The site on UPF0213 protein PMI17_01064 posed a mixed chemical problem: an antibody had to cover exposed leucine, valine and alanine side chains on helices and strands while accommodating the polar groups among them.

Target sequence: MEQGWQLYLLQTAAGMLYTGITTDVNRRLQQHQQGRGARSLRGKGPLTLVFHCDAGDRAAASRLEYQVKQLSRAQKLRLVAQQPPCLTTWFSRND

Starting antibody Fv: VH: EVTLKESGPALVKPTQTLTLTCTFSGFSSSRSYLRAGWIRQPPGKALEWLANIEALDRKEYNPSLKNRLTISKDTSKNQVVLTMTNMDPVDTATYYCARIQLNTPTVWGQGTMVTVSS VL: DIQMTQSPSSLSASVGDRVTITCLASEDIDDNLAWYQQKPGKAPKLLIYAASLLFSGVPSRFSGSGSGTDYTLTISSLQPEDFATYYCQQAKRFPLTFGGGTKVEIK

The predicted pose of the binder on its target:
């Protein structure tokens, strides 16, 4: 069976929000913390996992990642505060 | 909607250890990434943050109480547990648990009053 | 530790009044500020997070503003259910800290 993809958001020490997808959030967070992940996150620790959810297969997760990256900072903060279990539903409830 | 309920003793004697349990409801049980915390309020006084348990079990404690506090979570029971050692009458307060997002208590339990007295 | 100074400590107001409450942080908290309402015998309720974002289900008469070290909660038209104590909280750095509270009383 193919592993499911997850969408996640990290917050840097300075408060920047980073969006990513992975099949293993724990492993990916460790890579980022150790400076072996995204270049934009290097030296920005400590990093905090502030949101994650199941995102389906790779194609579905990539579409959700794109949609989340298009959100304003205020919209991302609302997403984090609301902690929706499903992003597809969350996006369909709002324009 | 997420709700929280604190449970534990209403009366504790000085020097005893307090154990408080926070039970979460209104979401699924697979929540290893749940962020939660404890805040207390002495009667008629301001709120004081005690501890957070963060995603992936990272823990943060109020440094003024760090040697006395332990926070843990049991995801199978949807519970977060706070233990506070060496209780003193000055620790008499209402103890709240809360869901934490962006270092902000977003949803609070109703609170449990703990009195420390001989 | 970041100290939060709230003013005034209490105020009296009438239904329909515009009420403002201020919160000063001892250092820049970069909009990492929350506001809570607490009624006697009840848990606090979140009103505003990230300095200006309205929490779900909170009436639009509540608003937050400010930046840096200076933050304000505004109630545009006070309602009977708004008589309560209000707290600010910084979310920038551990230990998380609260203001001393502002009691809003009926005149």

Numbering is sequential along each chain and follows no antibody scheme. All structures and binding changes here were predicted by computation, and none was measured. Each design was built on the incumbent, the best variant up to that point.

## Design 1: light-chain Y49Q

Light-chain Y49Q was predicted to bind far more weakly than the starting antibody. This framework tyrosine had rested against target L77 and A81, and with glutamine no reliable binding pose emerged. A flexible amide was probably a poor substitute for a ring covering a nonpolar helix face.

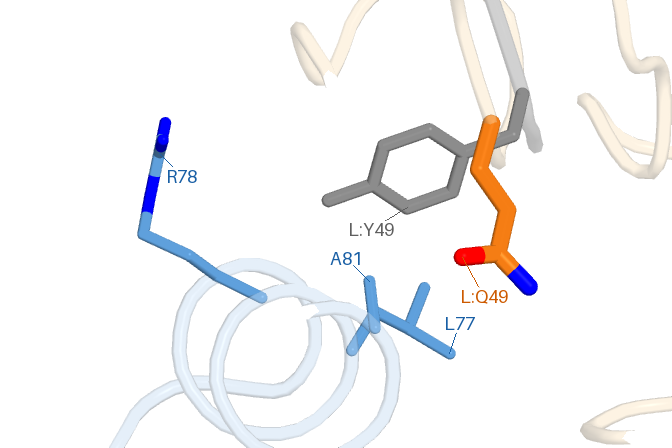
Light-chain Y49Q, with the old side chain in gray, the new one in orange and target L77, R78 and A81 in blue. Each close-up shows one of several predicted models, with close polar atoms joined by dashes; the text goes by what most predictions agree on, which may be fewer bonds.

## Design 2: light-chain A50W

Light-chain A50W was predicted to be strongly deleterious. The alanine had only grazed target L77, and the mutant could not be placed with confidence. There may have been too little room for an indole.

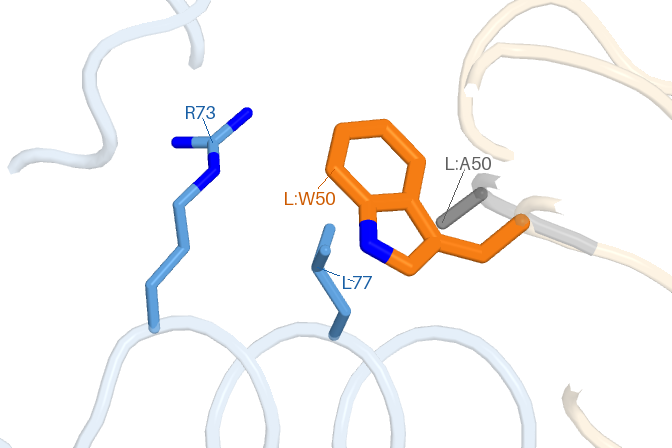
Light-chain A50W beside target R73 and L77.

## Design 3: heavy-chain Y33F/R99H/L102F

Heavy-chain Y33F/R99H/L102F was expected to be a much weaker binder. In the incumbent's heavy chain, Y33 hydrogen-bonded to target N26 and touched target L49 and H52, R99 met target Q83, and L102 covered target L77 and V80. The mutant complex was too uncertain to interpret, and no single mutation could be blamed.

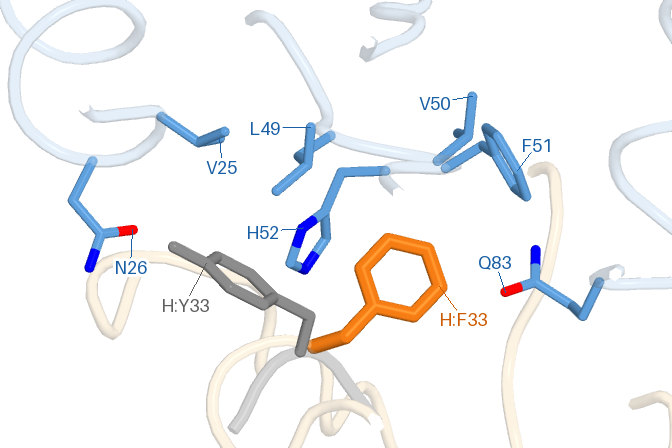
Heavy-chain Y33F with target residues including N26, L49 and H52.

## Design 4: heavy-chain R58L, light-chain K92S

With heavy-chain R58L and light-chain K92S, the antibody was predicted to bind much more weakly. The arginine had made a hydrogen bond to target T48, which leucine cannot reproduce, while the lysine had no consistent target partner. That cast suspicion on the heavy-chain mutation, though there was no dependable pose to confirm it.

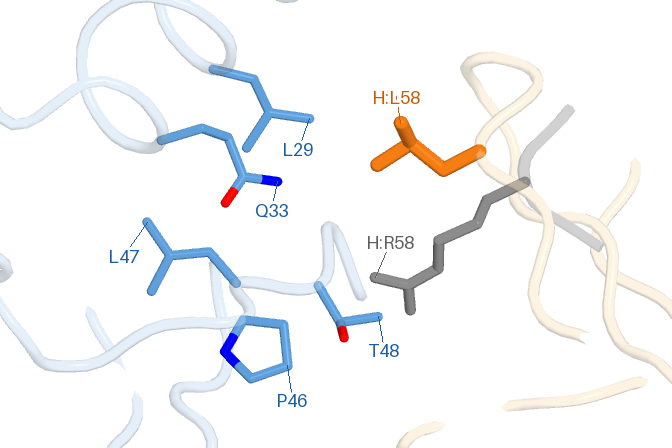
Heavy-chain R58L near target P46, L47 and T48.

## Design 5: heavy-chain L56N

Heavy-chain L56N was predicted to be highly deleterious. Leucine had lain against target L29, and the mutant had no convincing fit. Asparagine is similar in size, so the likely problem was putting a polar amide against a hydrocarbon surface.

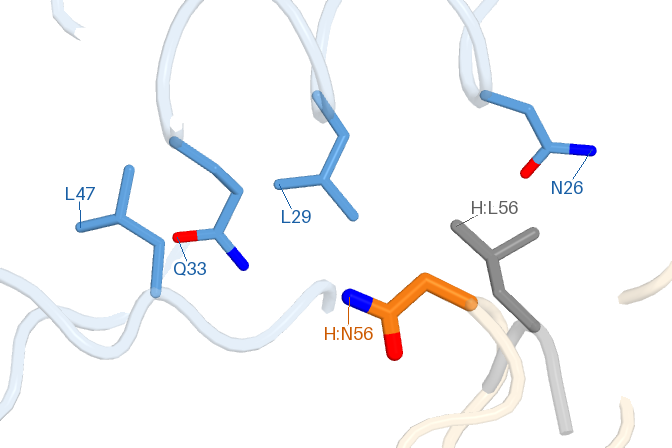
Heavy-chain L56N with target N26, L29, Q33 and L47.

## Design 6: heavy-chain R58A

Heavy-chain R58A was expected to give a far weaker binder. It removed the side chain that had hydrogen-bonded to target T48, and the pose became uncertain. This incumbent may have had little contact to spare, though the result did not separate the bond from arginine's reach or charge.

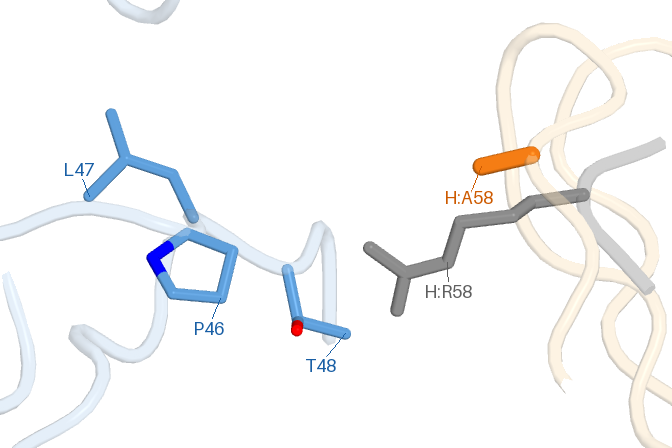
Heavy-chain R58A beside target P46, L47 and T48.

## Design 7: heavy-chain R35E/R58Y, light-chain A50V

Combining heavy-chain R35E/R58Y with light-chain A50V was predicted to be severely deleterious. Heavy-chain R35 had skimmed target T48, L49 and V50, heavy-chain R58 had bonded to target T48, and light-chain A50 had brushed target L77. No trustworthy pose resulted, and the charge reversal could not be disentangled from the other changes.

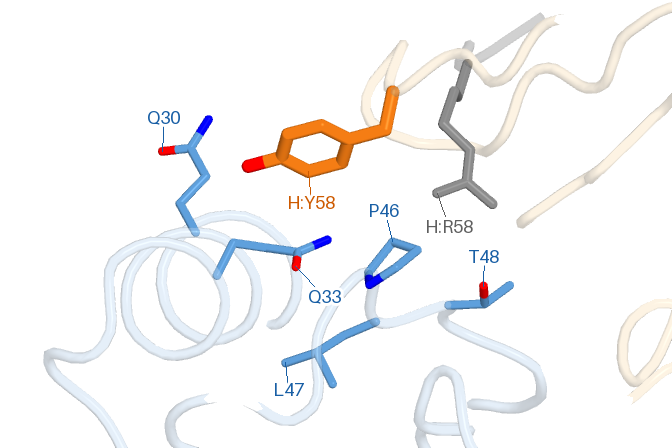
Heavy-chain R58Y with target Q30, Q33 and P46 through T48.

## Design 8: heavy-chain A55V/L56Y/R58T

Heavy-chain A55V/L56Y/R58T was predicted to be neutral, so the incumbent stayed. The valine kept only a slight contact with target L49, and the threonine lost the bond to target T48. However, the tyrosine traded target L29 for V25, N26 and L49, and heavy-chain L102 gained target V50. The broader packing plausibly offset the losses.

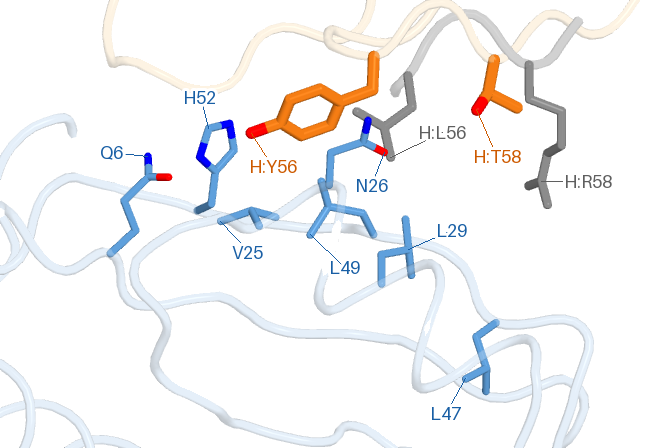
Heavy-chain L56Y/R58T with target residues including V25, N26, L29 and L49.

## Design 9: light-chain L53K

The light-chain L53K mutant was predicted to bind far more weakly. Leucine had covered target A74 and L77, whereas lysine left the binding mode unresolved. Burying a charge against those nonpolar side chains was presumably costly.

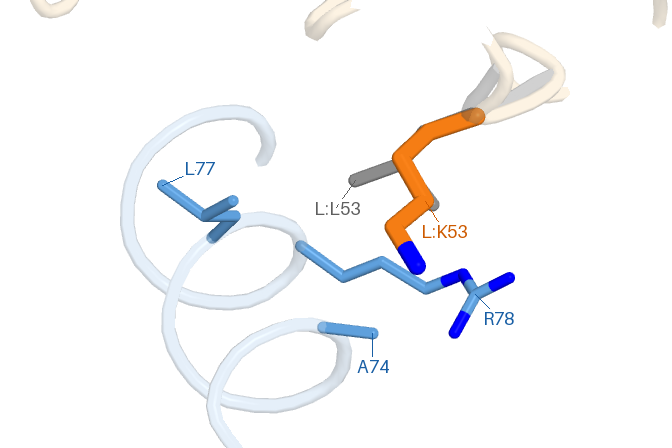
Light-chain L53K laid onto the incumbent's pose, with target A74, L77 and R78.

## Design 10: heavy-chain Y33Q/L56V

A much weaker binder was expected from heavy-chain Y33Q/L56V. The tyrosine had engaged target N26, L49 and H52, and the leucine target L29. Shrinking both may have removed too much packing, but no credible complex emerged to show which mattered more.

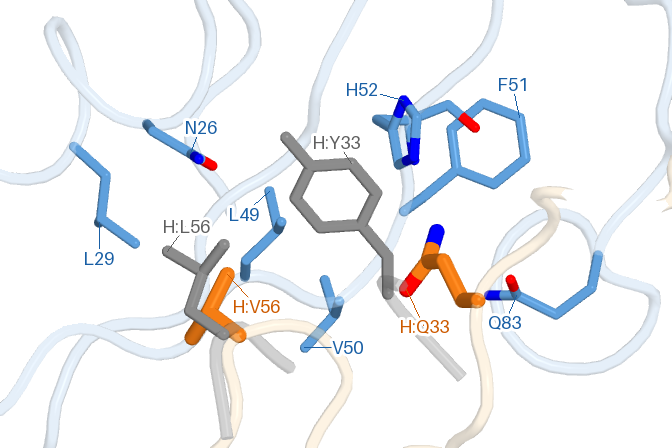
Heavy-chain Y33Q/L56V superimposed on the incumbent's pose, near target N26, L29, L49 and H52.

## Design 11: heavy-chain Q101I

Heavy-chain Q101I was predicted to bind far more tightly and became the incumbent. This CDR-H3 position gave up its hydrogen bond to target Q83 but stayed against that residue and added target V80. Heavy-chain L102 also reached target V50, and heavy-chain R58 gained a bond to the target L47 backbone. Burying nonpolar surface was apparently worth more than a hydrogen bond for which water could compete.

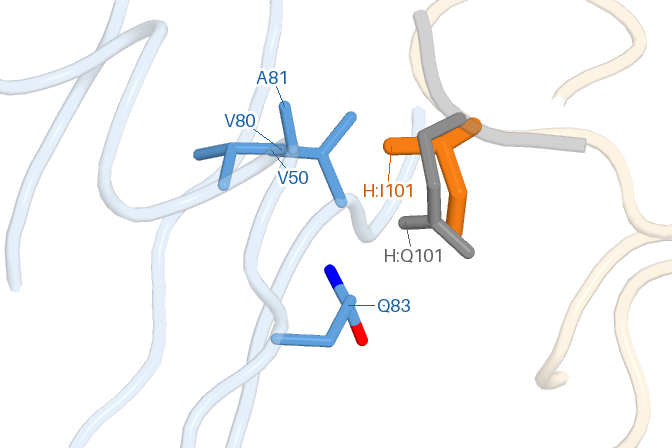
Heavy-chain Q101I with target V50, V80, A81 and Q83.

## Design 12: heavy-chain R58K

Heavy-chain R58K was predicted to be neutral and was not kept. Arginine had bonded to target T48 and the L47 backbone, while lysine merely brushed target P46. Those bonds seemed dispensable in this background, at least with a long, positive side chain still present.

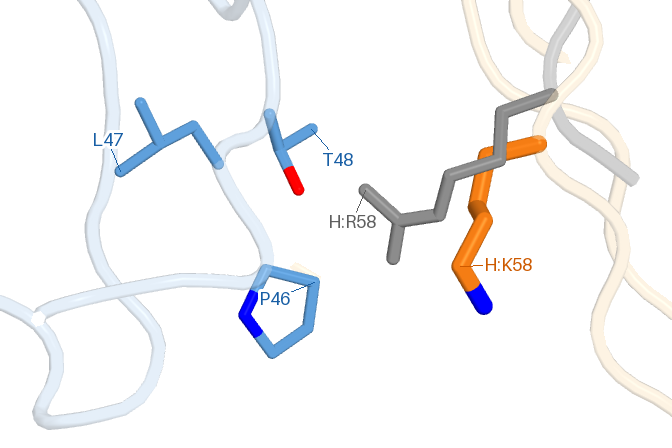
Heavy-chain R58K beside target P46, L47 and T48.

## Design 13: heavy-chain F27M/R35T

Heavy-chain F27M/R35T was expected to be a stronger binder and was carried forward. Heavy-chain position 27 had no persistent target contact before or after. The arginine had by then been hydrogen-bonding to target Q83 and the V50 backbone, whereas threonine only grazed target T48 and L49.

The antibody shifted: heavy-chain R99 left target Q83, the heavy-chain S30 backbone bonded to target H52, and heavy-chain R31 bonded to target Q83 and the H52 backbone. Removing a bulky arginine may have let CDR-H1 settle differently, but neither mutation was tested alone.

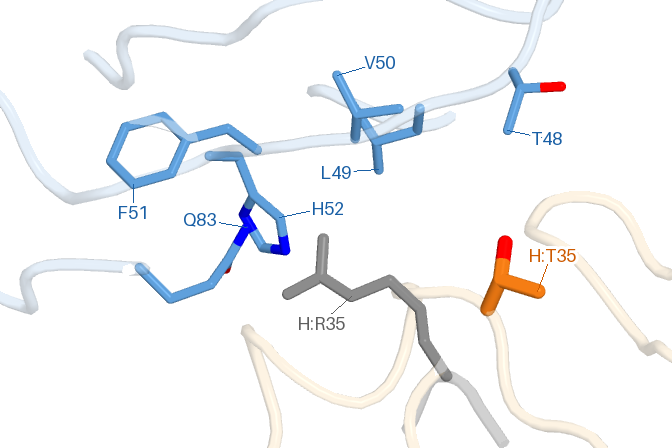
Heavy-chain R35T with target T48 through H52 and Q83.

## Design 14: heavy-chain L34I

Heavy-chain L34I was predicted to bind about as tightly as the incumbent, which stayed. Leucine had nestled against target L49, V50 and H52, while isoleucine made no lasting contact. Heavy-chain R31 also lost both its bonds, and heavy-chain A55 left target L49. In possible compensation, heavy-chain Y33 met target L49, and heavy-chain R99 touched and bonded to target Q83.

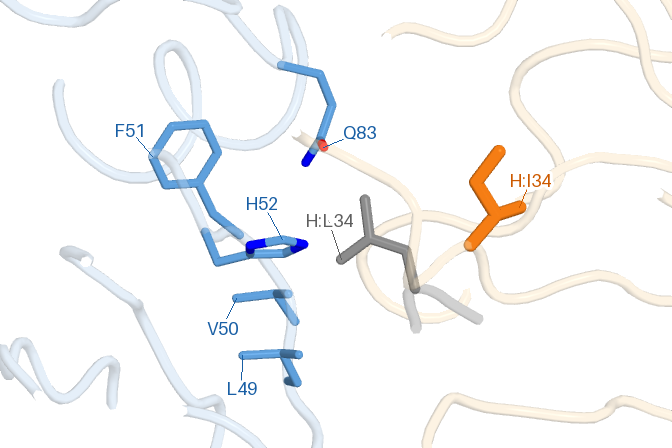
Heavy-chain L34I near target L49 through H52 and Q83.

## Design 15: heavy-chain L102V

The prediction for heavy-chain L102V was neutral, and leucine was retained. Valine kept target V50 but exchanged target L77 and V80 for Q11, suggesting that a smaller aliphatic residue could find comparable packing.

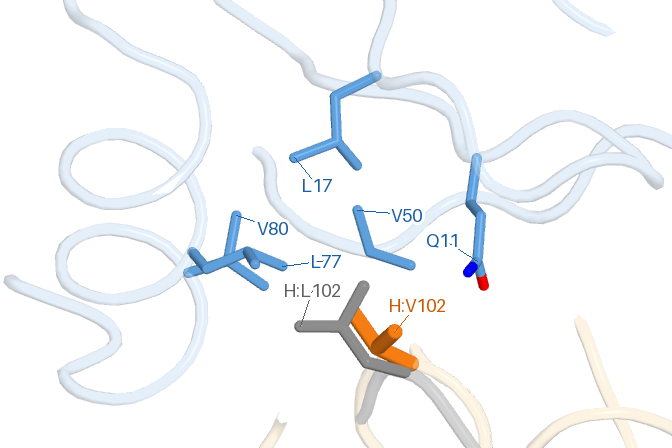
Heavy-chain L102V with target Q11, L17, V50, L77 and V80.

## Design 16: heavy-chain S30A/Y33E/T104A

Heavy-chain S30A/Y33E/T104A was predicted to be beneficial and replaced the incumbent. The tyrosine had by then only leaned on target N26, and glutamate added a hydrogen bond to it. Heavy-chain A30 preserved the bond to target H52, which came from its backbone. Heavy-chain position 104 still had no regular partner, and heavy-chain R58 lost its bond to target T48. A carboxylate accepting a bond from the asparagine amide could explain the gain, although no variant isolated it.

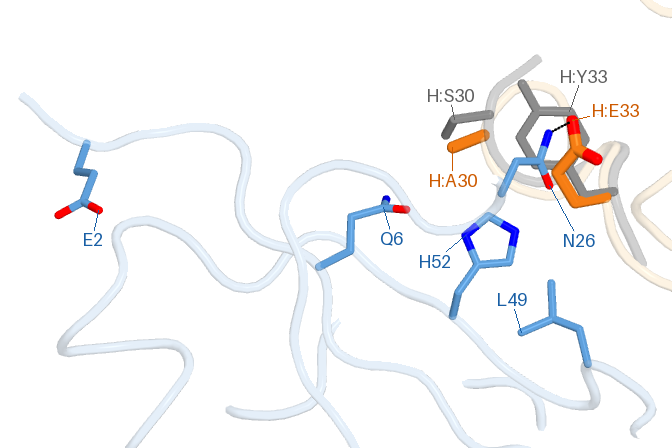
Heavy-chain S30A/Y33E with target residues including N26, L49 and H52.

## Design 17: heavy-chain L34K

Heavy-chain L34K was predicted to bind more weakly and was dropped. Leucine had covered target L49, V50, F51 and H52, while lysine offered a hydrogen bond to target Q83. Heavy-chain E33 gained contact with target H52, but heavy-chain R31 lost its bonds to the target backbone at H52, Q83 and P84. Unlike with isoleucine, the new contacts apparently fell short, perhaps because a charge also had to be accommodated.

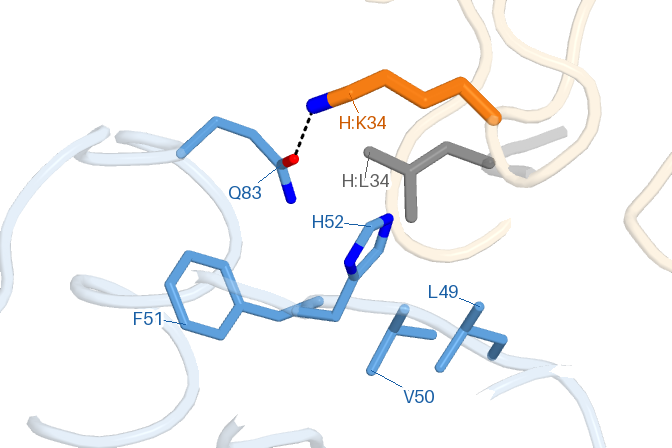
Heavy-chain L34K beside target L49 through H52 and Q83.

## The best design and what the predictions favored

Design 16 was the best overall and was predicted to bind far more tightly than the start. It carried heavy-chain F27M/S30A/Y33E/R35T/Q101I/T104A with an unchanged light chain.

Final sequence: VH: EVTLKESGPALVKPTQTLTLTCTFSGMSSARSELTAGWIRQPPGKALEWLANIEALDRKEYNPSLKNRLTISKDTSKNQVVLTMTNMDPVDTATYYCARIILNAPTVWGQGTMVTVSS VL: DIQMTQSPSSLSASVGDRVTITCLASEDIDDNLAWYQQKPGKAPKLLIYAASLLFSGVPSRFSGSGSGTDYTLTISSLQPEDFATYYCQQAKRFPLTFGGGTKVEIK

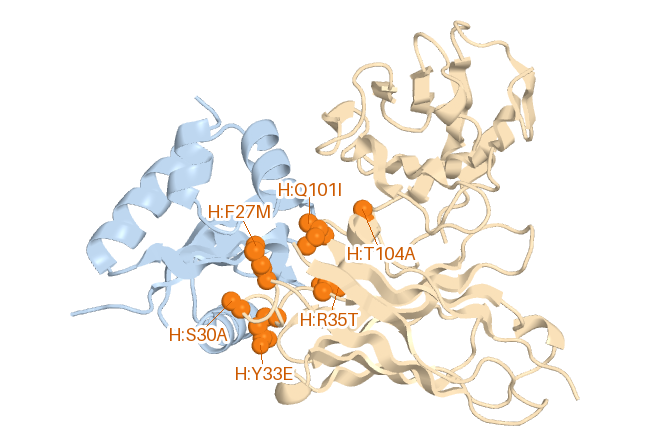
The final complex, with the target in pale blue, the antibody in pale orange and the side chains that differ from the start as orange spheres.

The predictions favored nonpolar cover for target L77, V80 and A81, supplied by aromatic light-chain Y49 and F55, aliphatic light-chain L53, and heavy-chain I101 and L102. The isoleucine gave the clearest single-mutation gain, and valine was tolerated at heavy-chain 102. Heavy-chain L34 and A55 similarly covered the target strand around L49, while heavy-chain L56 lay against target N26, L29 and Q30, and heavy-chain M27 reached target P85.

Polar contacts surrounded this packing. Heavy-chain E33 and E54 bonded to target N26 and T48 respectively, the heavy-chain A30 backbone to target H52, and heavy-chain R31 to the target backbone. This arrangement came with a small threonine at heavy-chain 35, and individual hydrogen bonds were often exchangeable.

The predictions disfavored polar or charged replacements at light-chain 49 and 53 and heavy-chain 34 and 56, a bulky residue at light-chain 50, and truncation of heavy-chain R58 without compensating contacts.